# Nanobody replacements against a halobacterial output domain

The surface covered by the binder comprised helices, strands and connecting loops of the Halobacterial output domain-containing protein from Halobacteriales. The binder was a 124-residue nanobody (VHH). Nothing was tested at the bench: all structures and effects on binding were computed.

Target sequence: MSISTDLIYRLAEKTSKDPSDLPPLADVVDPTVLERVVESADDSVDLDFRYLDHEVTVSGDGTVRVNERHE

Starting nanobody: QVKLEESGGGSVQTGGSLRLTCAASGRTFSLYTMGWFRQAPGKEREFVSGINRRGRNIGYADSVKGRFTISRDNAKNTVDLQMNSLKPEDTAIYYCAAALFRSSSFDFDPNSYWGQGTQVTVSS

Structure prediction before any mutation:
């Protein structure tokens, strides 16, 4: 199971969606970059990207923040 | 993926101590935030304690603070819960949990990895 798969399940939970209904993460973030951020185990490094109508921040410590974009 | 197995449960008298161990197998244990939850009969599963991947962020439920201590050993792929001054209300099945990603420090969801649980019984 890949790090991307674990993240998809977490995003599905945070957005109250079925994981199968979510677009592939590879469409919005390079899986290699995601893997390196997580493997750094460093909470001073964040990866930010847009996913559907949300802003997602993934910290190197594994914290995932999902914020709705507002107008 | 990671597989989790709890051990160290049993029966003790009020005021006694037990040490629970969660052994992890599978992918890199050091990337996971680890937690202990418990479920008493007829109640919902509740958070007991958690520890982040580096061990620098540790959390406890208010009901166990000062009595329980969580620690981890990334070389042995284990997380322990030392339970002192046990009370009858600590009686429950204790579950180990592991999550790579979380919304906050120690929120574990149904898609996290969970062990099968170990029974702790504290008699008066």
């Amino acid at each position: 199971m890949s790090i991307s798969t674990d993240l998809i399940y977490r995003l599905a939970e945070k957005t109250s969606k079925d994981p199968s209904d979510l677009p592939p993460l590879a469409d919005v973030v390079d899986p290699t970059v995601l893997e390196r951020v997580v493997e750094s185990a460093d909470d001073s490094v964040d990866l930010d990207f847009r996913y559907l109508d949300h802003e997602v921040t993934v910290s190197g410590d594994g914290t995932v923040r999902v914020n709705e974009r507002h107008e | 993926q990671v597989k989790l197995e709890e051990s160290g449960g049993g029966s003790v008298q009020t005021g006694g101590s037990l040490r629970l161990t969660c052994a992890a197998s599978g992918r890199t244990f050091s990337l996971y935030t680890m937690g202990w939850f418990r479920q008493a009969p007829g109640k919902e599963r509740e958070f007991v304690s958690g520890i982040n991947r580096r061990g620098r962020n540790i959390g406890y439920a208010d009901s166990v603070k000062g009595r329980f201590t969580i620690s981890r050993d990334n070389a042995k792929n284990t997380v322990d819960l030392q339970m002192n001054s046990l009370k009858p209300e600590d009686t429950a099945i204790y579950y180990c949990a592991a999550a790579l990603f979380r919304s906050s420090s120690f929120d574990f969801d149904p898609n996290s990895y969970w062990g099968q649980g170990t029974q702790v019984t504290v008699s008066s």

Numbering ran sequentially along each chain and followed no antibody scheme. All replacements were in the binder, and each mutant was made from, and compared with, the best design so far.

## CDR2 and CDR3 against the target's loops and strands

The first mutant carried R102G and D109E in CDR3. The starting design had no reliable placement on the target, so neither old residue had known partners. The pair was predicted to be deleterious. The mutant also lacked a defined pose, leaving no contacts to explain the result.

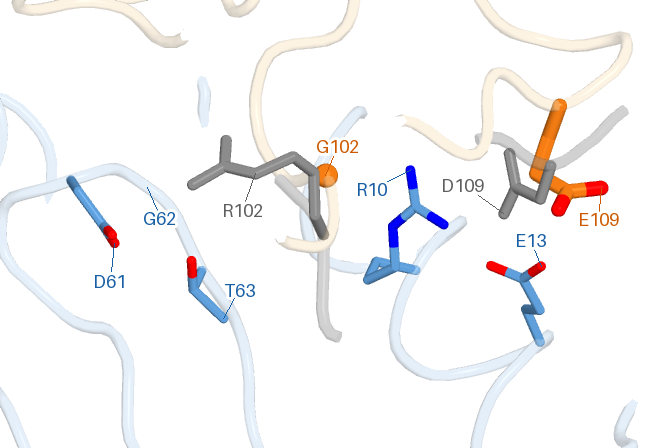
R102G and D109E near target Arg10, Glu13 and Gly62, with old side chains in gray, new ones in orange and target residues in blue. Throughout, dashed lines are the polar contacts of just the one model drawn; the text counts only contacts that most of the models share.

N52K and R53K in CDR2 were combined with R102L, again at positions with no established contacts. This mutant was predicted to bind far more tightly, and all three replacements were kept. Lys52 hydrogen-bonded to target Thr63. Lys53 bonded to the backbone of target Val38 and Gly60 and lay against Ala41 and Asp61. Leu102 formed backbone-to-backbone hydrogen bonds with target Gly62 and Val64. This strand-like pairing and the lysine contacts probably fixed the pose together.

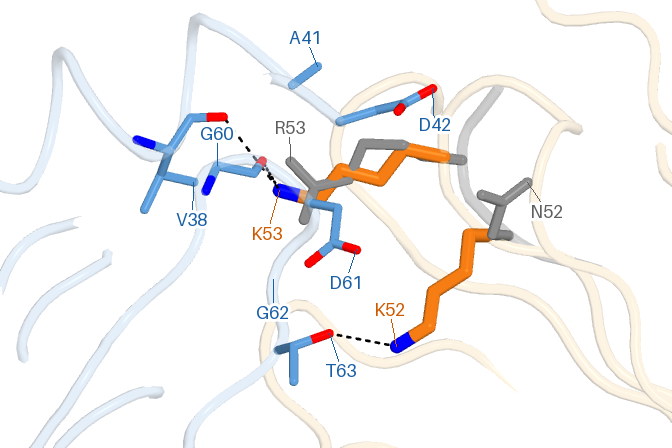
R53K and N52K with target Val38, Gly60, Asp61 and Thr63.

Next came R54N and P110G. Arg54 had bonded to the backbone of target Ser40 and Ala41 and rested on Ala41 and Asp42, while Pro110 had no lasting contact. The pair was predicted to be beneficial and was carried forward. Asn54 only grazed target Ala41, Asp43 and Asp61, and Gly110 made no lasting contact either, so the contacts did not explain the gain.

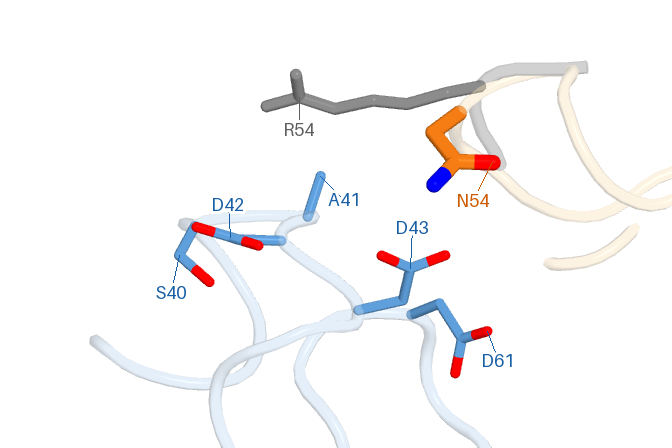
R54N beside target Ser40, Ala41, Asp42 and Asp43.

K53T, L102I and S104P altered the lysine reaching target Val38 and Gly60, the backbone-paired leucine, and a serine brushing target Thr63. Weaker binding was predicted. Ile102 kept the pairing, Pro104 rested on target Thr63 and Arg65, and binder Asn57 gained a hydrogen bond to target Asp43. However, Thr53 lost the lysine's hydrogen bonds, probably for lack of reach, and binder Phe101 lost its backbone bond to target Arg10.

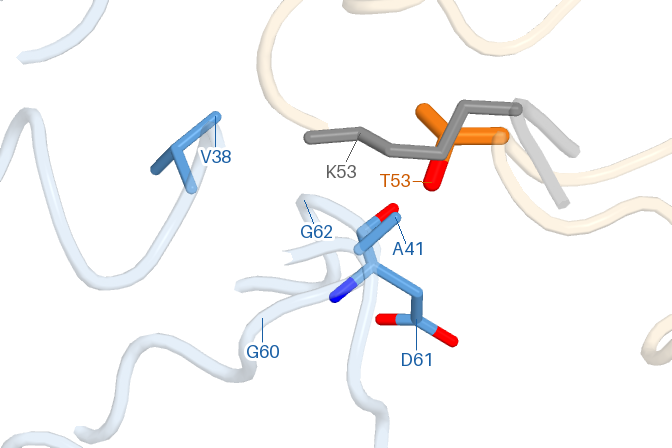
K53T with target Val38, Ala41, Gly60 and Asp61.

## CDR3 residues 100 to 102 and the target's helices

F101M was paired with L102I at the backbone-paired position. Phe101 had occupied a largely hydrophobic pocket lined by target Ile3, Asp6, Leu7, Arg10, Val38, Val58, Gly62 and Val64. The predicted effect was strongly deleterious. Ile102 again kept the pairing, but Met101 lost target Arg10 and Val58, and its backbone bond shifted to Asp6. A flexible methionine probably filled the pocket less well than a flat ring.

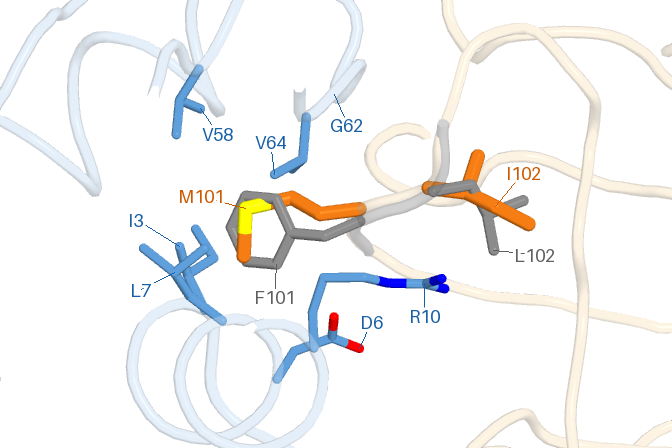
F101M and L102I among target Ile3, Leu7, Arg10, Val58 and Val64.

L100Y and F101W enlarged both the leucine lying on target Ile3 and Asp6 and the phenylalanine in the pocket. The mutant was predicted to bind much more weakly. Tyr100 additionally touched target Ser2, while Trp101 reached Leu34 and bonded to the Ile3 backbone but no longer packed against Arg10. Added contacts did not ensure a better fit, and the larger rings may have crowded the site.

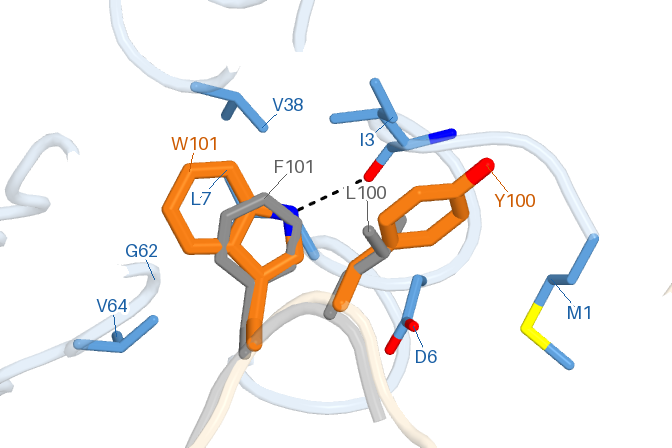
F101W and L100Y with target Ile3, Asp6, Leu7 and Val38.

L31F, K53R and L102E replaced a CDR1 leucine resting on target Glu39, the lysine bonded to the target backbone, and the paired leucine. The set was predicted to be highly deleterious, and no reliable pose remained. The loss could not be assigned to any one replacement.

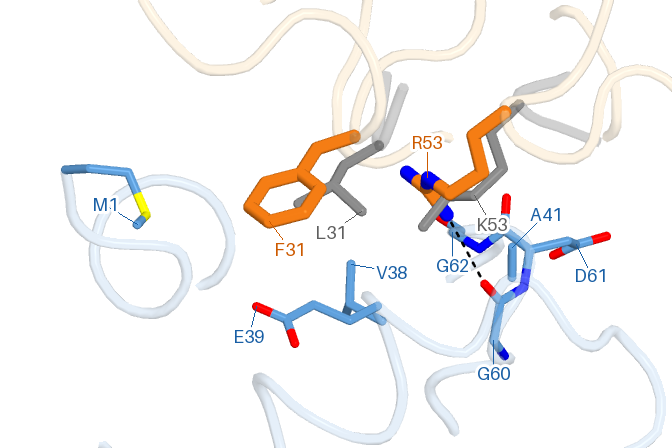
K53R and L31F near target Val38, Glu39 and Gly60.

L100I, F101M and L102E changed the consecutive residues that met the target's first helix, pocket and Gly62–Val64 segment. Much weaker binding was predicted, with no defined placement. Losing the ring while adding a charge next to it may have undone this hydrophobic anchor.

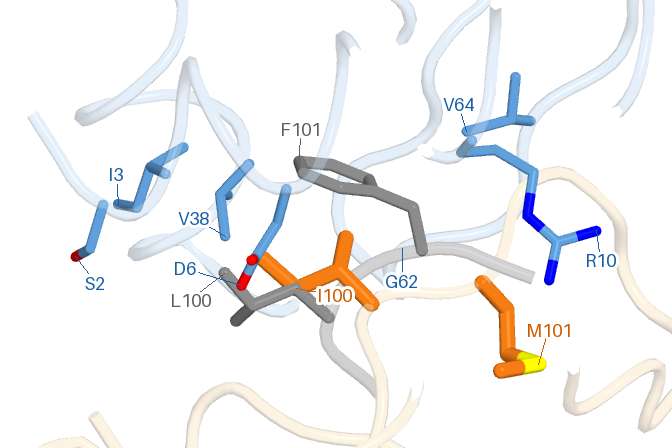
F101M and L100I, laid onto the earlier design's pose, with target Ile3, Asp6, Arg10 and Val64.

## CDR1 and the CDR3 residues around target Arg10 and Lys14

Another mutant combined R27I, T33A and S103T. Arg27 had no persistent partner, Thr33 grazed target Asp61, and Ser103 lightly touched target Arg10, Lys14, Thr63 and Val64. It was predicted to bind more tightly and became the best design so far. Ile27 and Ala33 made no lasting contact, while Thr103 packed against target Lys14, plausibly through its added methyl group. Binder Asp107 came close to the like-charged target Glu13. No replacement could be credited alone.

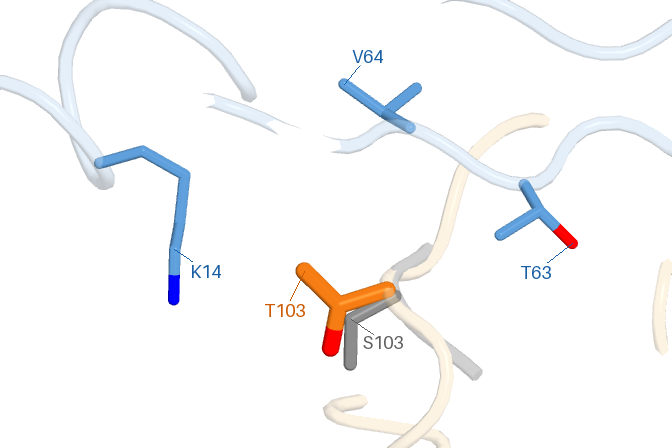
S103T with target Lys14, Thr63 and Val64.

L100S, L102E and D109F replaced the leucine on target Ile3 and Asp6, the paired leucine, and an aspartate salt-bridged to target Arg10 near Glu13. The combination was predicted to be strongly deleterious, and the pose became uncertain. Polar side chains on both sides of binder Phe101 may have suited the pocket's rim poorly.

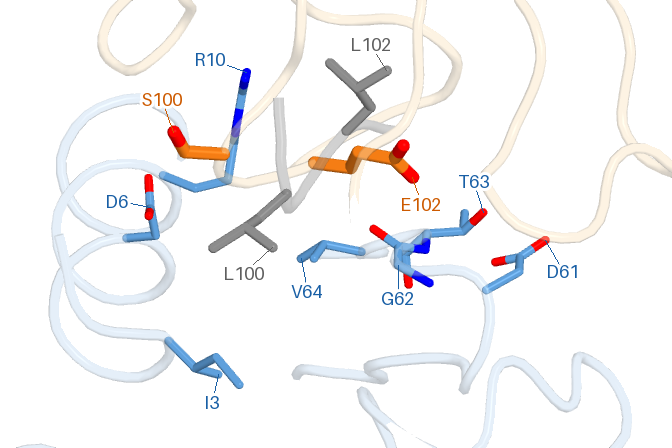
L102E and L100S, laid onto the earlier design's pose, with target Ile3, Asp6, Gly62 and Val64.

I58T, S104V and S112A involved peripheral residues: Ile58 had no steady partner, Ser104 brushed target Thr63, and Ser112 brushed target Arg10. This mutant was predicted to bind more weakly. Val104 only skimmed target Thr63 and Arg65, and the other new residues made no lasting contact. Binder Asp109 lost its salt bridge to target Arg10, though this did not establish the cause.

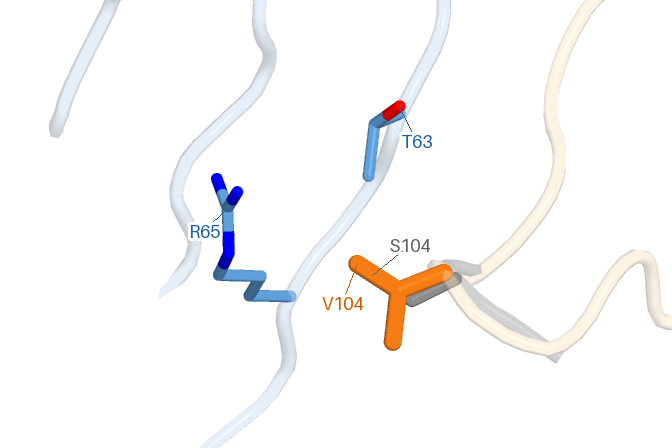
S104V beside target Thr63 and Arg65.

S112A was then combined with D109G, changing the serine and aspartate that both met target Arg10. The pair was predicted to be neutral and was not kept. Ala112 lost contact and Gly109 only grazed the target. Binder Asp107 lost its salt bridge to target Lys14, and binder Asn54 lost a bond it had acquired to the target's Ala41 backbone. In exchange, both acidic approaches to target Glu13 disappeared, and the Gly110 backbone bonded to that glutamate. Relieved repulsion may have offset the lost attraction.

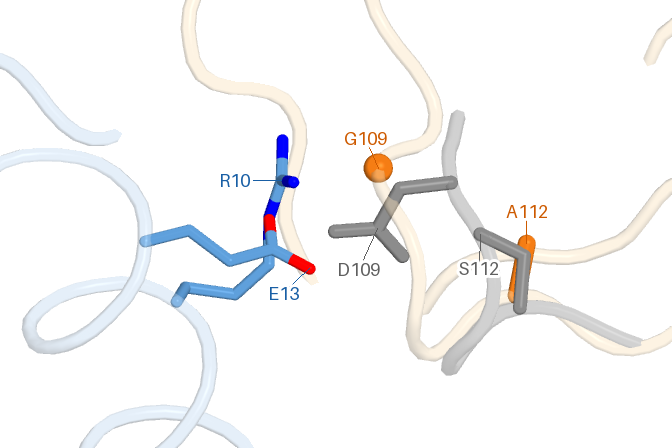
D109G and S112A with target Arg10 and Glu13.

F101V, L102E and T103L altered the pocket residue, the paired leucine and the threonine on target Lys14. Binding was predicted to be far weaker, and the mutant could not be placed reliably. Valine was probably too small for the pocket, although the glutamate was equally suspect, having appeared only in mutants without a defined pose.

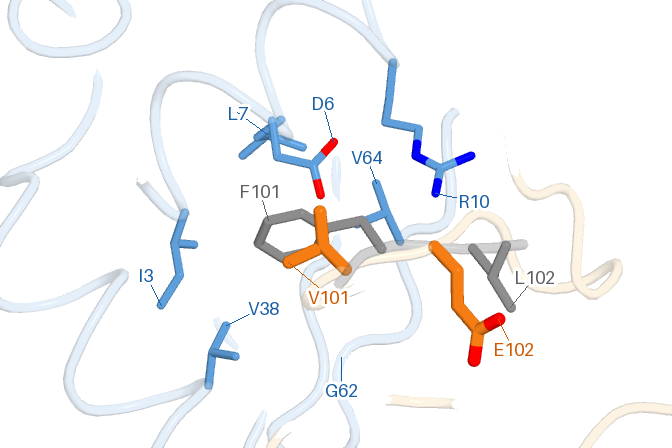
F101V and L102E among target Ile3, Leu7, Val38 and Val64.

## The charged patch and the edges of the interface

S104Y and D109R replaced the serine near target Thr63 and the aspartate bridging to target Arg10. The predicted effect was deleterious. Tyr104 found no steady partner. Arg109 lay on target Glu13 and bonded to Arg10 through its backbone, but brought two positive charges together. That repulsion may have contributed, as may the loss of binder Phe101's packing on target Arg10 and binder Asp107's bridge to target Lys14.

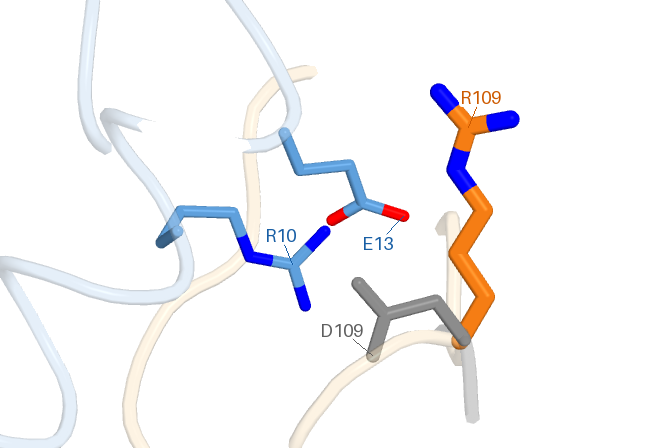
D109R with target Arg10 and Glu13.

N54E, F101Y and D109P changed the asparagine bonded to target Ala41, the pocket ring and the same aspartate. They were predicted to weaken binding. Glu54 merely rested on target Ala41, and Pro109 on target Arg10. Tyr101 bonded to the target's Ile3 backbone but lost Val58 and the backbone bond to Arg10, suggesting that its hydroxyl shifted the ring. Binder Gly110 bonded to target Glu13, while Asp107 again lost target Lys14.

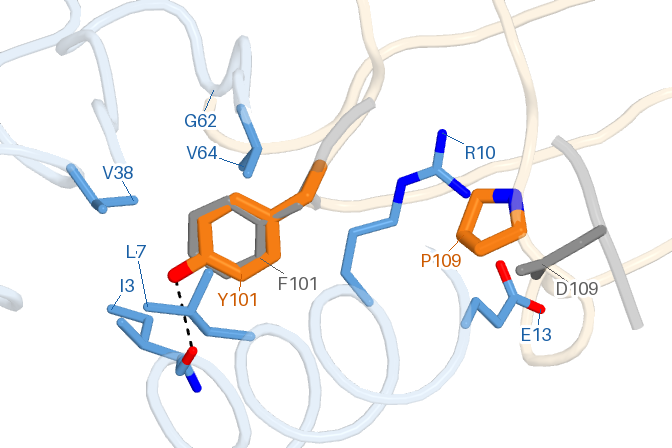
F101Y and D109P with target Ile3, Leu7, Arg10 and Glu13.

K53Y, D109T and S112G removed the lysine bonded to target Val38 and Gly60 and two side chains meeting target Arg10. A strongly deleterious effect was predicted, without a dependable pose. Because positions 109 and 112 had tolerated other small residues, the bulky, uncharged tyrosine was the likeliest cause.

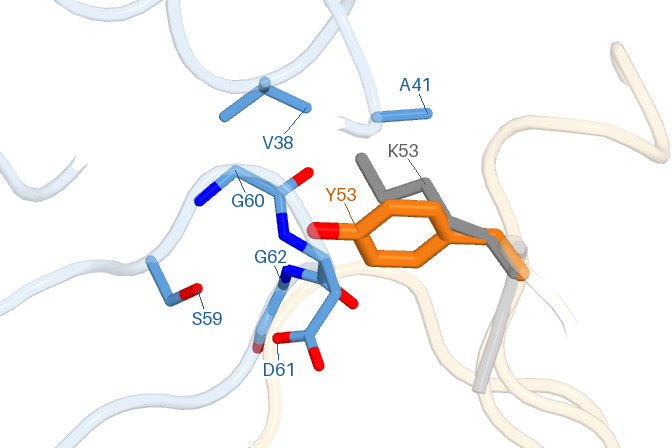
K53Y, laid onto the earlier design's pose, with target Val38, Ala41, Gly60 and Asp61.

S104P, D107H and Y113T were tried together. Ser104 and Tyr113 had lightly touched target Thr63 and Met1, respectively, whereas Asp107 had formed salt bridges with target Arg10 and Lys14. The mutant was predicted to bind much more weakly. Pro104 rested on target Thr63 and Arg65, Thr113 lost contact, and His107 hydrogen-bonded only to target Glu13. Giving up both bridges and Asp107's backbone bond to target Arg10 probably outweighed the new contacts.

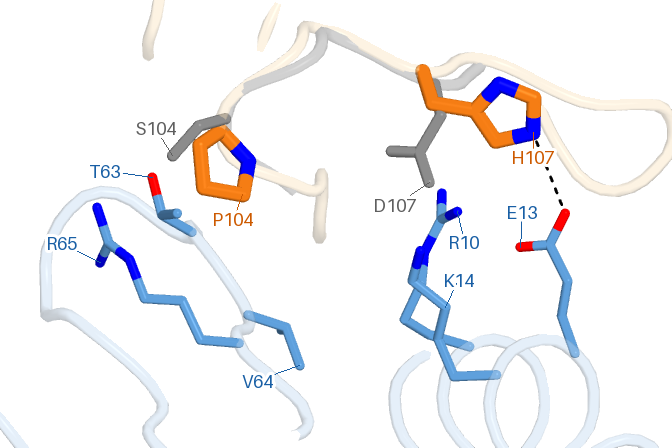
D107H and S104P with target Arg10, Glu13, Lys14, Thr63 and Arg65.

F108D and N111I replaced a phenylalanine with no lasting target contact and an asparagine that grazed target Tyr9. The pair was predicted to be highly deleterious. Neither new residue engaged the target, yet binder Lys52, Asn54 and Phe101 lost hydrogen bonds, while Lys52 gained a salt bridge to target Asp61 and Ser112 a bond to target Asp6. These distant shifts suggested that the old residues had supported the shape of CDR3.

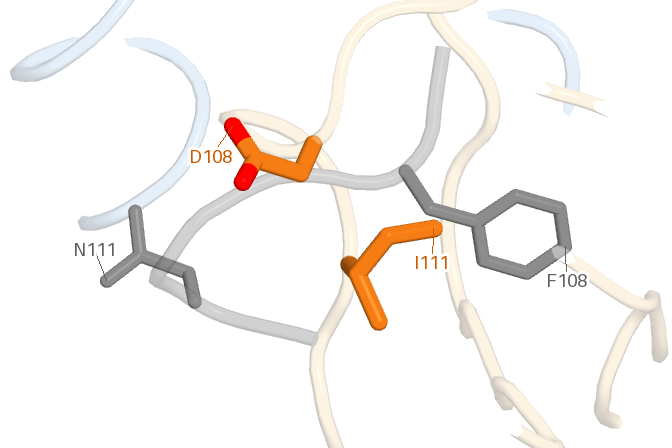
N111I and F108D, with the old binder laid onto the new pose and no target residue near enough to draw.

## The resulting interface

The best design overall carried R27I, T33A, N52K, R53K, R54N, R102L, S103T and P110G. It had a confidently modelled interface and was predicted to bind far more tightly than the start.

Final nanobody: QVKLEESGGGSVQTGGSLRLTCAASGITFSLYAMGWFRQAPGKEREFVSGIKKNGRNIGYADSVKGRFTISRDNAKNTVDLQMNSLKPEDTAIYYCAAALFLTSSFDFDGNSYWGQGTQVTVSS

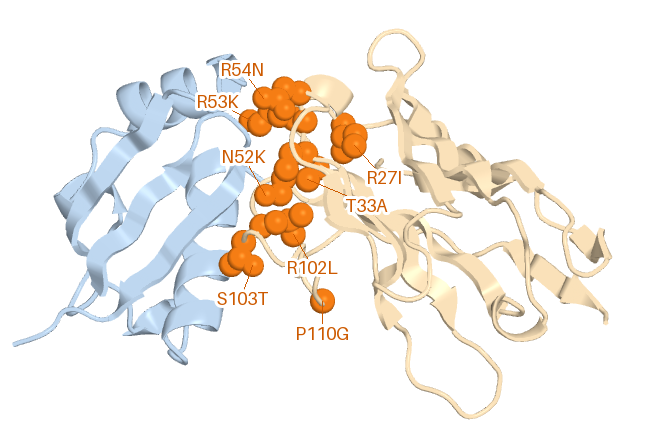
The final complex, with the target in pale blue, the binder in pale orange and side chains that differ from the start as orange spheres.

The predictions favored phenylalanine at binder position 101, in the pocket between the target's helices and strands. It was flanked by Leu100, lying on target Ile3 and Asp6, and Leu102, whose backbone paired with target Gly62 and Val64. In CDR2, they favored long, positive side chains: Lys52 by target Asp61 and Thr63, Lys53 reaching the target's Val38 and Gly60 backbone, and Arg56 bridging to target Asp43. Binder Asn54 added a hydrogen bond to target Ala41, and binder Leu31 covered target Glu39. At the charged patch, the favored arrangement placed small Thr103 against target Lys14 and acidic Asp107 between target Arg10 and Lys14, whereas Asp109 appeared dispensable.

Most replacements were tested in groups, so the cautions remained inferences. The predictions argued against smaller, larger or more polar residues at binder position 101, glutamate at 102, losing Lys53 or Asp107, and a positive charge facing target Arg10. They also favored retaining loop residues such as Phe108 and Asn111, even though these had little or no contact with the target.